The target is a DUF866 domain protein: MLSLILSAELTGVTGLRPQDSEEDPYYYTFKVQCTSCRETHPNWVSFNRFEQHEIPGSRGEANFVWKCRLCQKTHSASILAAPTAYADDEKRKGKKVIDLDCRGLEFTEFKPDGDWEAKGVESSTAFTGIDLADGEWYDYDEKAGDEVAIKEIAWDVKRA

The starting binder is a nanobody, numbered sequentially along its chain, as is the target: QVQLQESGGGLVQPGGSLRLSCAASGFTFDDYSMNWVRQAPGEGREWVSSINDFGDLKYYADSVKGRFTIARDNVKNTLYLLMDSLKSDDTAVYYCARLKGYGITKHLDRLSWGQGTQVTVSS

Structure prediction before any mutation:
């Protein structure tokens, strides 16, 4: 079991999470490596926690199915639960966003492509369409009358 | 620059067959899954079929399963859709499409599109 870990410094916002529903799923973007032959896929891979794909030679399904070109074994990964929100009181401590049930593969790097959301700490002002690609994000909370920010963003993928 | 050019469409009677082709250039074709998507007149876009980079994992919409076959030729950088037992409901513009990274999805907003080829099934 691997976990995607987020640490960040939140100012004026809390509840940072991917925008993720069955109708508009968040796509997690990773670098993937075969655990048998250590081959890395040349492209970033993307998948969501809702779509299921059949695993060849199996009765099972997974969110991500990949056949390693070198060893020609089929590998899979699944996200079993909704993402966990990152709170403003975490103070840059690393906290799990998702757990990844990986079979024959590992994810070695994460890219926060796609939309994130948060809300004002006291105002409950909704912030949507948050782009974290540049490692930071700034906005203004009109209800609170103050600037908000997400900074010191770091990602890790590690064994749970 | 990613380029996808579909061909092979045309007018065909119900029960007939067509083979669509999609010539790909501007990217390393072998490193990507590929997709067929269609759009009927006055309707939204519909995912039809997907194939992995190696060509051995194939997925189909229920509406075409057993009648359509997706294939790829990684030497010629070409994607194919073999359509048999065509029905009037298959009338649509068919698009070759690629995800912006590696993956298979039915969510069409994630795909980059070709120009399309018209398939018309009519008595």
């Amino acid at each position: 079991m691997l976990s995607l870990i987020l640490s960040a410094e939140l100012t004026g916002v809390t509840g940072l999470r991917p925008q993720d529903s069955e109708e508009d799923p968040y796509y997690y973007t990773f670098k993937v490596q075969c655990t048998s032959c250590r081959e890395t896929h040349p492209n970033w891979v993307s998948f969501n926690r809702f779509e299921q794909h059949e695993i060849p030679g199996s009765r099972g399904e997974a969110n991500f199915v990949w056949k390693c070109r070198l060893c020609q074994k089929t590998h899979s990964a699944s996200i079993l639960a909704a993402p966990t929100a990152y709170a403003d009181d975490e103070k840059r401590k690393g906290k799990k966003v998702i757990d990844l049930d990986c079979r024959g593969l590992e994810f070695t790097e994460f890219k926060p492509d796609g939309d994130w959301e948060a809300k004002g700490v006291e105002s409950s002002t909704a912030f949507t369409g948050i782009d974290l690609a540049d490692g930071e994000w700034y906005d203004y909370d009109e209800k609170a009358g103050d600037e908000v920010a997400i900074k010191e963003i770091a990602w890790d993928v590690k064994r749970a | 620059q990613v380029q996808l050019q579909e061909s092979g469409g045309g007018l065909v009677q119900p029960g007939g067959s067509l083979r669509l082709s999609c010539a790909a250039s501007g990217f390393t074709f072998d490193d990507y899954s590929m997709n067929w998507v269609r759009q009927a007149p006055g309707e939204g876009r519909e995912w039809v079929s997907s194939i992995n980079d190696f060509g051995d994992l194939k997925y189909y919409a229920d509406s075409v399963k057993g009648r359509f076959t997706i294939a790829r030729d990684n030497v010629k950088n070409t994607l194919y859709l073999l359509m048999d037992s065509l029905k009037s409901d298959d009338t649509a513009v068919y698009y070759c499409a690629r995800l912006k990274g590696y993956g298979i999805t039915k969510h069409l907003d994630r795909l980059s599109w070709g120009q399309g080829t018209q398939v018309t099934v009519s008595s």

All structures and outcomes here were computed, and none was measured.

## Design 1: Y59S

Applied to the starting design, Y59S was predicted to strongly disfavor binding. In CDR2, binder Tyr59 had rested against target His53 and Glu54 and hydrogen-bonded to the Glu54 backbone. With serine there, the nanobody could not be placed reliably on the target. Serine keeps a hydroxyl but has neither the ring nor the reach of tyrosine, so it probably could supply neither contact.

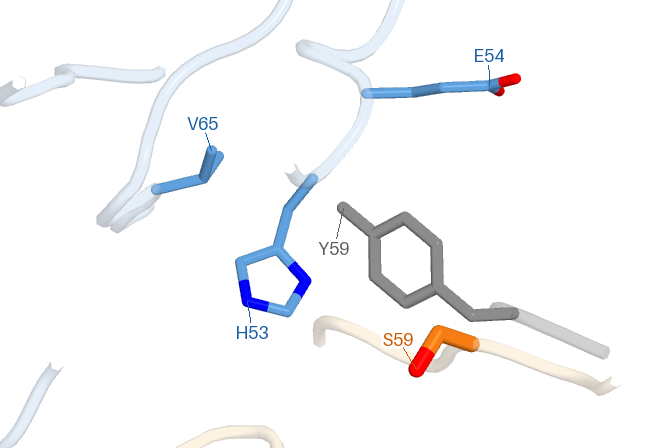
Y59S is shown near target His53, Glu54 and Val65, with the old side chain gray, the new one orange and target residues blue. Throughout, dashed lines are the polar contacts of just the one model drawn; the text follows the consensus of the predictions, so the two can differ.

## Design 2: D30G+L57K+R110W

The predicted affinity of D30G+L57K+R110W fell far below that of the start. The backbone of binder Asp30 had hydrogen-bonded to target Arg69, while binder Leu57 and Arg110 lay against target Pro56 and Tyr27, respectively. No dependable complex emerged. A lysine in place of leucine may have suited the nonpolar proline poorly, but any of the three edits could have been responsible.

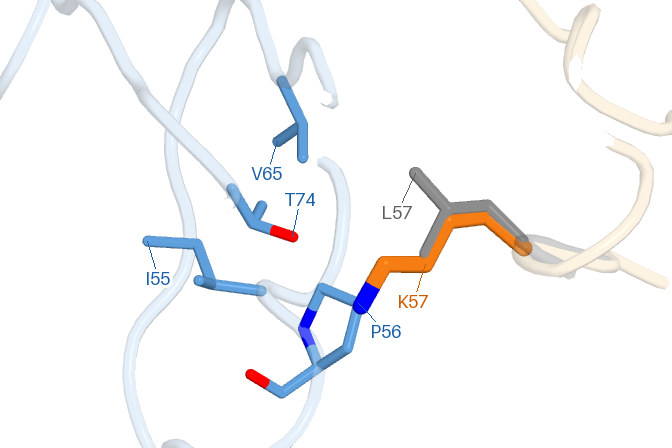
L57K is overlaid on the earlier pose, beside target Ile55, Pro56, Val65 and Thr74.

## Design 3: D53T

As a result of D53T, much of the predicted affinity was lost. Binder Asp53 in CDR2 had formed a salt bridge with target Arg69, and the threonine variant had no well-defined binding position. Threonine is neutral and branches close to the backbone, so this single edit suggested that a carboxylate facing the arginine mattered a great deal.

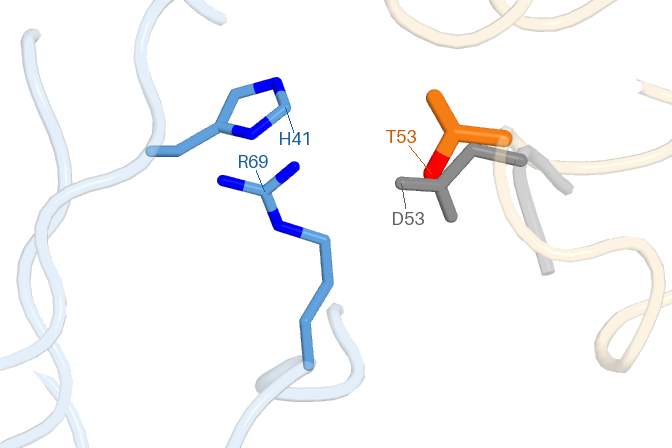
D53T is shown with target His41 and Arg69.

## Design 4: L57F+Y59M+H107P

Made on the starting design, L57F+Y59M+H107P weighed heavily against binding in the prediction. Binder Leu57 had touched target Pro56, binder Tyr59 had covered target His53 and Glu54, and His107 in CDR3 had sat against target Pro25, Tyr27 and Glu51. The new pose was too uncertain to interpret. Methionine lacks tyrosine's ring and hydroxyl, and proline restricts a loop's backbone, so there were several plausible causes.

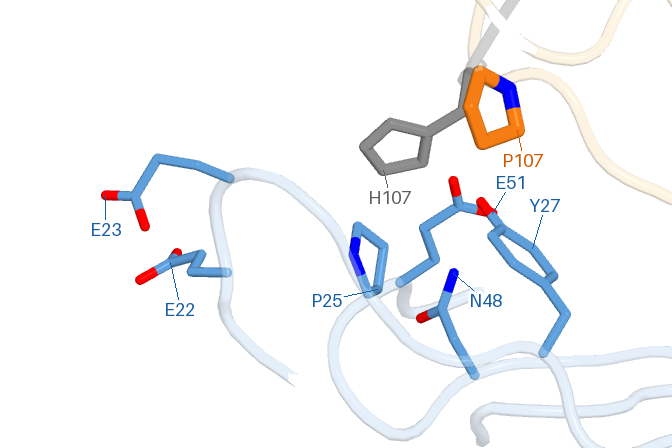
H107P is shown among target Glu22, Glu23, Pro25, Tyr27, Asn48 and Glu51.

## Design 5: D31Y+Y59K+T105H

For D31Y+Y59K+T105H, computed affinity declined steeply from the start, which remained the best design so far. Binder Asp31 in CDR1 had contacted target Pro42 and Asn43 and paired with Arg69. Binder Thr105 in CDR3 had hydrogen-bonded to target Tyr27 and Glu51. No trustworthy pose was found. The edits removed a negative charge, took away the Tyr59 ring and enlarged a small polar residue, and their costs could not be separated.

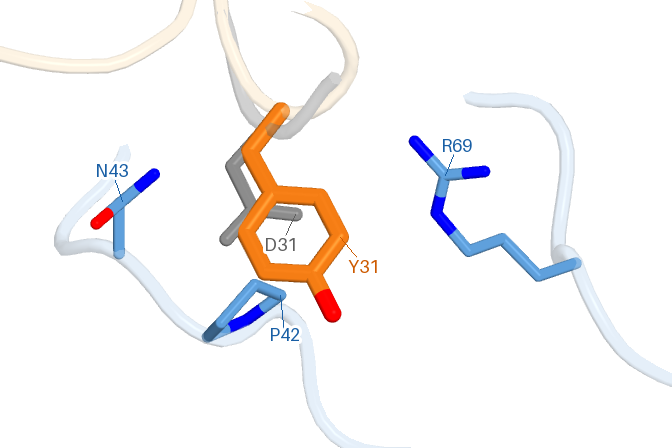
D31Y is shown with target Pro42, Asn43 and Arg69.

## Design 6: H107R

With H107R, predicted affinity was gained, and this became the best design so far. Binder Arg107 lay against target Pro25 and Tyr27 as histidine had, gave up the contact with Glu51, and added a hydrogen bond to the backbone of target Glu23. Arginine's length and hydrogen-bond donors probably helped it reach this loop, and its positive charge may have suited the acidic run from Glu22 to Asp24.

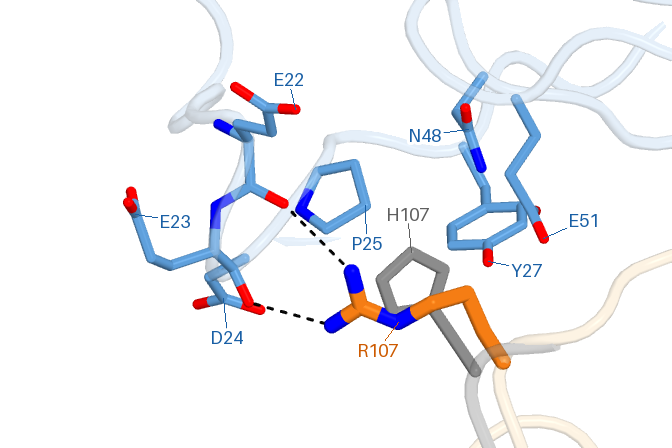
H107R is shown among target Glu22, Glu23, Asp24, Pro25, Tyr27, Asn48 and Glu51.

## Design 7: Y32E+I104R+R110F

Added to design 6, Y32E+I104R+R110F was expected to disfavor binding severely. Binder Tyr32 had leaned on target Asn43, and binder Ile104 had met target His53 through both packing and a backbone hydrogen bond. Binder Arg110 had touched target Tyr27 and hydrogen-bonded to Ser46. The variant found no convincing placement. Putting charges at two packing positions may have been costly, as may losing the arginine.

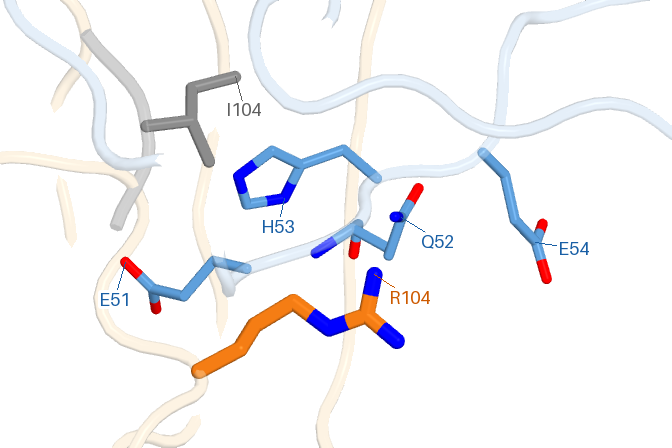
I104R is overlaid on the earlier pose, beside target Glu51, Gln52, His53 and Glu54.

## Design 8: D31G+F54Y+G101Y

The predicted affinity of D31G+F54Y+G101Y was a large improvement over design 6, and all three edits were carried forward with H107R. In CDR3, Gly101 had only grazed target Trp44. Tyr101 spread across target Thr29, Trp44, Ser46, Lys111 and Asp113, hydrogen-bonding to the last two, and neighboring binder Lys100 gained a salt bridge to Asp113.

Binder Tyr54 kept its contact with target Lys67 and added packing and a hydrogen bond with Gln72. Binder Gly31 retained the backbone bond to target Asn43 but lost Pro42 and Arg69, while binder Arg110 moved its hydrogen bond from target Ser46 to the Pro25 backbone. Covering unused surface with a ring and hydroxyl was a plausible source of the gain, although G101Y was not tested alone.

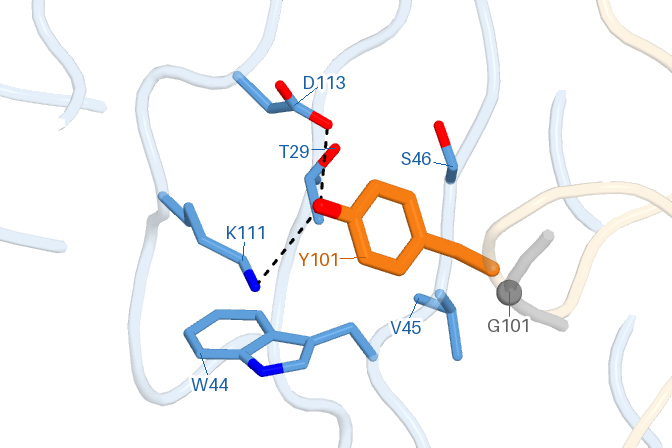
G101Y is shown with target Thr29, Trp44, Val45, Ser46, Lys111 and Asp113.

## Design 9: G31Y+Y32R+Y102V

G31Y+Y32R+Y102V cost much of design 8's predicted affinity. Binder Tyr102 had paired its backbone with those of target Trp44 and Ser46 while nestling against His41, Val45 and Phe64. Valine kept the pairing but packed only against Val45. Binder Tyr31 touched target Asn43 without the former backbone bond, and Arg32 made no lasting contact.

The nanobody also shifted, separating its Asp30 and Asp53 from target Arg69 and its Tyr54 from target Lys67. The large ring at 102 may have helped set the binder's orientation, though the CDR1 edits could also have caused the movement.

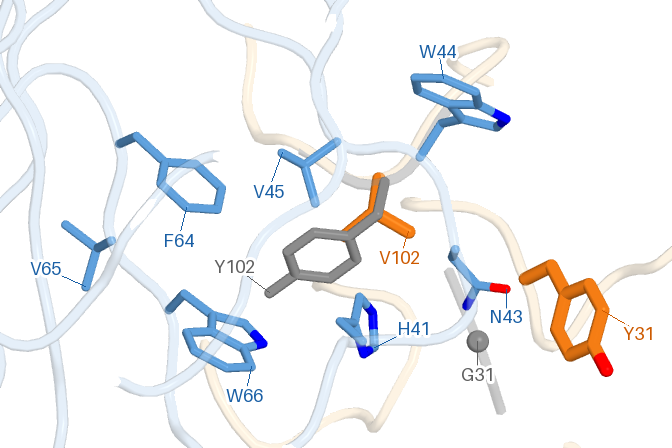
Y102V and G31Y are shown with target His41, Asn43, Trp44, Val45, Phe64, Val65 and Trp66.

## Design 10: D30E+Y32S+Y101W

Applied to design 8, D30E+Y32S+Y101W strongly disfavored modelled binding. Binder Asp30 and Tyr32 had contacted target Arg69 and Asn43, respectively, and binder Tyr101 had hydrogen-bonded to target Lys111 and Asp113. The variant's position was unresolved. Tryptophan is bulkier than tyrosine and has no hydroxyl, so it may have fitted poorly, while serine at 32 offered less surface for packing.

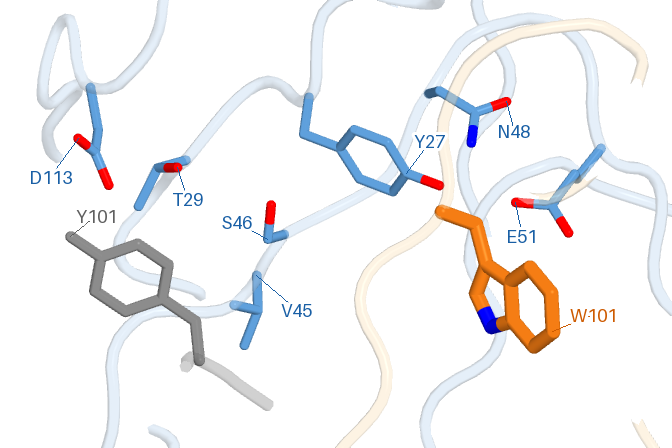
Y101W is overlaid on the earlier pose, near target Tyr27, Thr29, Val45, Ser46, Asn48, Glu51 and Asp113.

## Design 11: D30N+L57H+Y59F

Computed affinity for D30N+L57H+Y59F showed no real departure from design 8, which was retained. Binder Asn30 lost the bond to target Arg69, and binder Phe59 only brushed target His53 and Glu54. Binder His57, however, kept target Pro56, reached Lys67 and hydrogen-bonded to Thr74. A few CDR3 contacts also changed. Gains may have offset losses. The Tyr59 hydroxyl was dispensable in this combination, perhaps helped by the ring remaining in place.

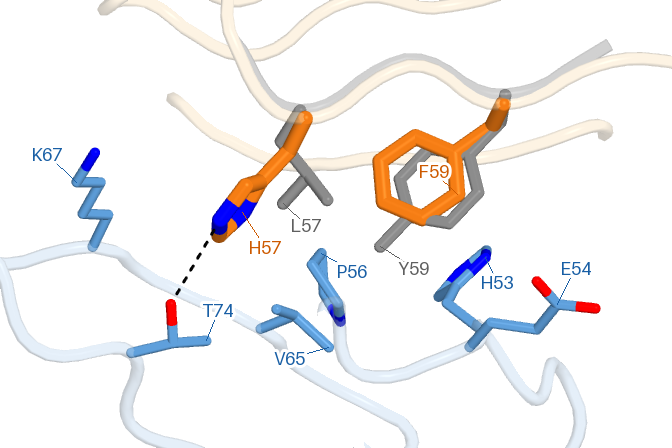
L57H and Y59F are shown with target His53, Glu54, Pro56, Val65, Lys67 and Thr74.

## Design 12: L99S+K100L+T105S

Through L99S+K100L+T105S, predicted affinity was lost relative to design 8. Binder position 99 had no persistent target contact before or after. Leucine at 100 could not keep lysine's salt bridge to target Asp113. Binder Ser105 preserved the hydrogen bonds to target Tyr27 and Glu51 but, lacking threonine's methyl group, no longer packed against Tyr27. Binder Arg110 also lost its bond to target Pro25. These losses apparently outweighed added packing by binder Tyr102 and Arg107.

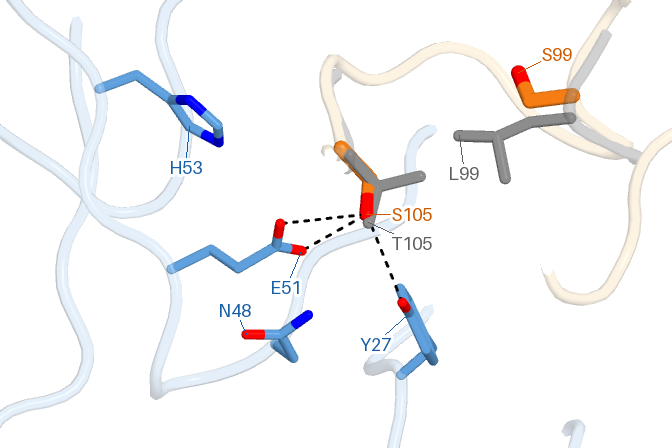
T105S and L99S are shown with target Tyr27, Asn48, Glu51 and His53.

## Design 13: D53S+D56S+Y101V

Introduced into design 8, D53S+D56S+Y101V was predicted to disfavor binding sharply. Binder Asp53 had engaged target His41 and Arg69, and binder Asp56 had formed a salt bridge with target Lys67. No reliable arrangement of the two proteins emerged. Serines cannot replace those charges, and valine is probably too short to span the surface under Tyr101, so CDR2 and CDR3 may have lost their hold together.

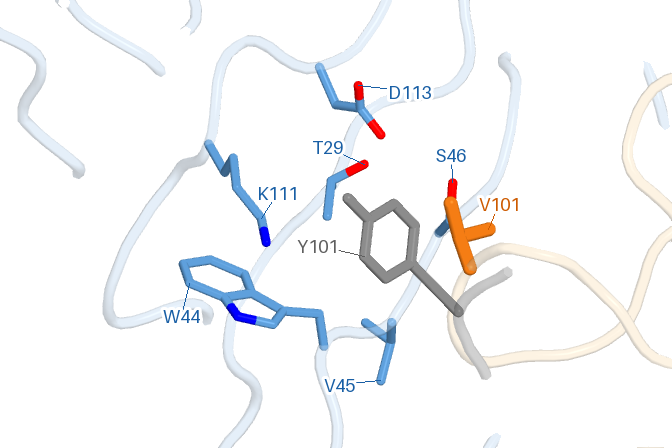
Y101V is overlaid on the earlier pose, near target Thr29, Trp44, Val45, Ser46, Lys111 and Asp113.

## Design 14: D30Q

The expected affinity of D30Q was about level with design 8, and the edit was not kept. Binder Gln30 lost the backbone bond to target Arg69, and binder Asp53 lost its salt bridge to the same residue. Binder Tyr54 exchanged its Lys67 packing and Gln72 hydrogen bond for contact with target Arg69, while binder Arg107 gained a bond to the target Glu22 backbone. The new contacts may have compensated, which cautions against explaining D53T by the salt bridge alone.

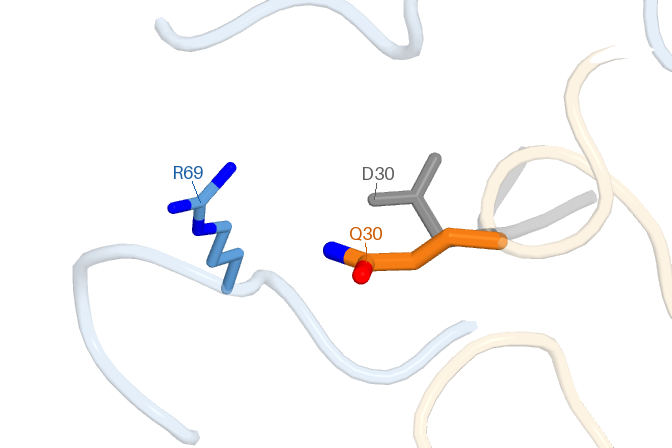
D30Q is shown with target Arg69.

## Design 15: D53N+Y59H+Y102A

As a result of D53N+Y59H+Y102A, predicted affinity dropped far below that of design 8. Asparagine removed the charge facing target Arg69, histidine put a smaller, more polar ring by target His53 and Glu54, and alanine deleted the ring that had met target His41, Val45 and Phe64. With no credible pose to inspect, the loss could not be assigned to one edit.

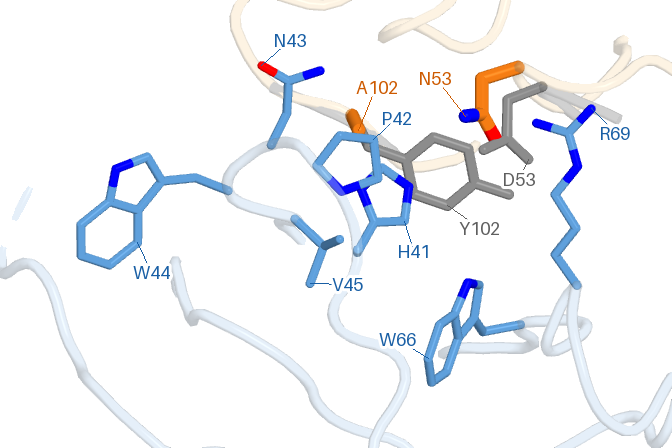
Y102A and D53N are shown with target His41, Pro42, Asn43, Trp44, Val45, Trp66 and Arg69.

## Design 16: Y54F

On its own, Y54F was roughly neutral for predicted binding, leaving design 8 the best design so far. Binder Phe54 gave up the packing and hydrogen bond with target Gln72 and lay along Lys67, Cys68 and Arg69. Binder Arg107 again gained a bond to the target Glu22 backbone. The hydroxyl at 54 therefore seemed to add little, perhaps because water can satisfy such polar groups equally well.

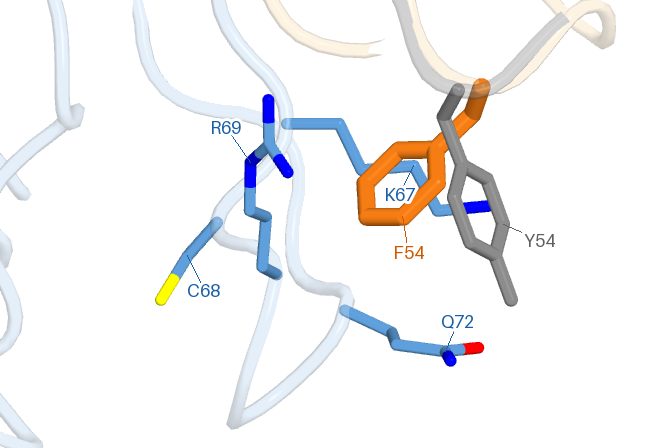
Y54F is shown with target Lys67, Cys68, Arg69 and Gln72.

## Design 17: G31D+Y54F+I104F

Predicted affinity for G31D+Y54F+I104F improved on design 8, and the edits were kept. Binder Asp31 held the backbone bond to target Asn43 and recovered the Pro42 contact and Arg69 salt bridge. Binder Phe54 moved from target Lys67 and Gln72 onto Arg69. Binder Phe104 made the same kinds of contact with target His53 as isoleucine had.

Elsewhere, binder Arg107 switched its hydrogen bond from the backbone of target Glu23 to that of Glu22, and binder Arg110 lost its bond to target Pro25. Since Y54F alone had been neutral, the restored charge pair or an aromatic face against His53 may explain the gain, but neither was isolated.

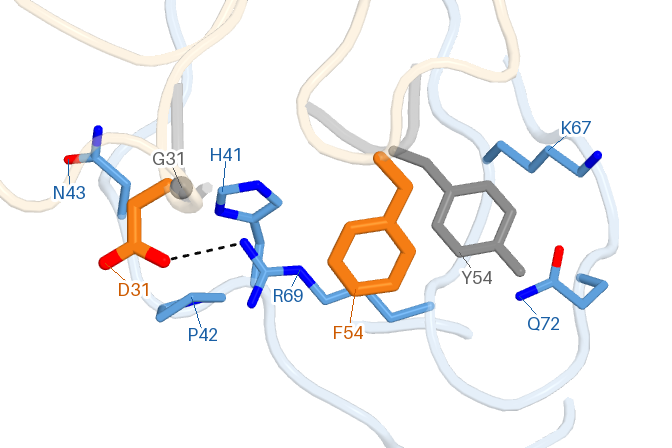
G31D and Y54F are shown with target His41, Pro42, Asn43, Lys67, Arg69 and Gln72.

## What the predictions favored

Design 17 was the best overall, differing from the start by G101Y+I104F+H107R. It ranked far above the start, with a confidently predicted interface.

Its sequence was: QVQLQESGGGLVQPGGSLRLSCAASGFTFDDYSMNWVRQAPGEGREWVSSINDFGDLKYYADSVKGRFTIARDNVKNTLYLLMDSLKSDDTAVYYCARLKYYGFTKRLDRLSWGQGTQVTVSS

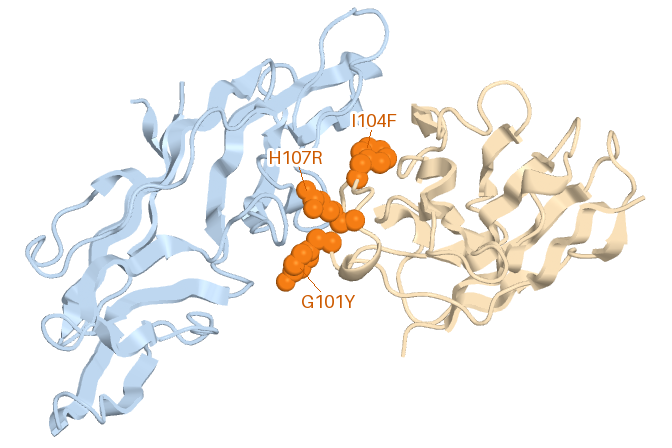
The final complex is shown with the target pale blue, the binder pale orange and side chains that differ from the start as orange spheres.

In CDR3, the predictions favored two adjacent tyrosines: Tyr101 reaching target Lys111 and Asp113, and Tyr102 pairing with the backbone of target Trp44 and Ser46 while packing against Val45 and Phe64. Around them, the best design placed Lys100 opposite target Asp113, Phe104 against target His53, and the small, polar Thr105 by target Tyr27 and Glu51. Arginine at 107, beside the target's acidic loop, was the only edit shown to improve predicted binding by itself.

In CDR1 and CDR2, the predictions favored acidic side chains facing the target's basic ones, with Asp31 and Asp53 at Arg69 and Asp56 at Lys67. They also favored aromatic rings at binder positions 32, 54 and 59. Position 54 accepted phenylalanine or tyrosine, position 30 accepted an amide, and His57 and Phe59 were tolerated together.

The clearest changes to avoid were Y59S and D53T, each very damaging to predicted binding alone. Designs that replaced Tyr32, Tyr101, Tyr102 or Arg110 also fared far worse, although that evidence came only from combined edits.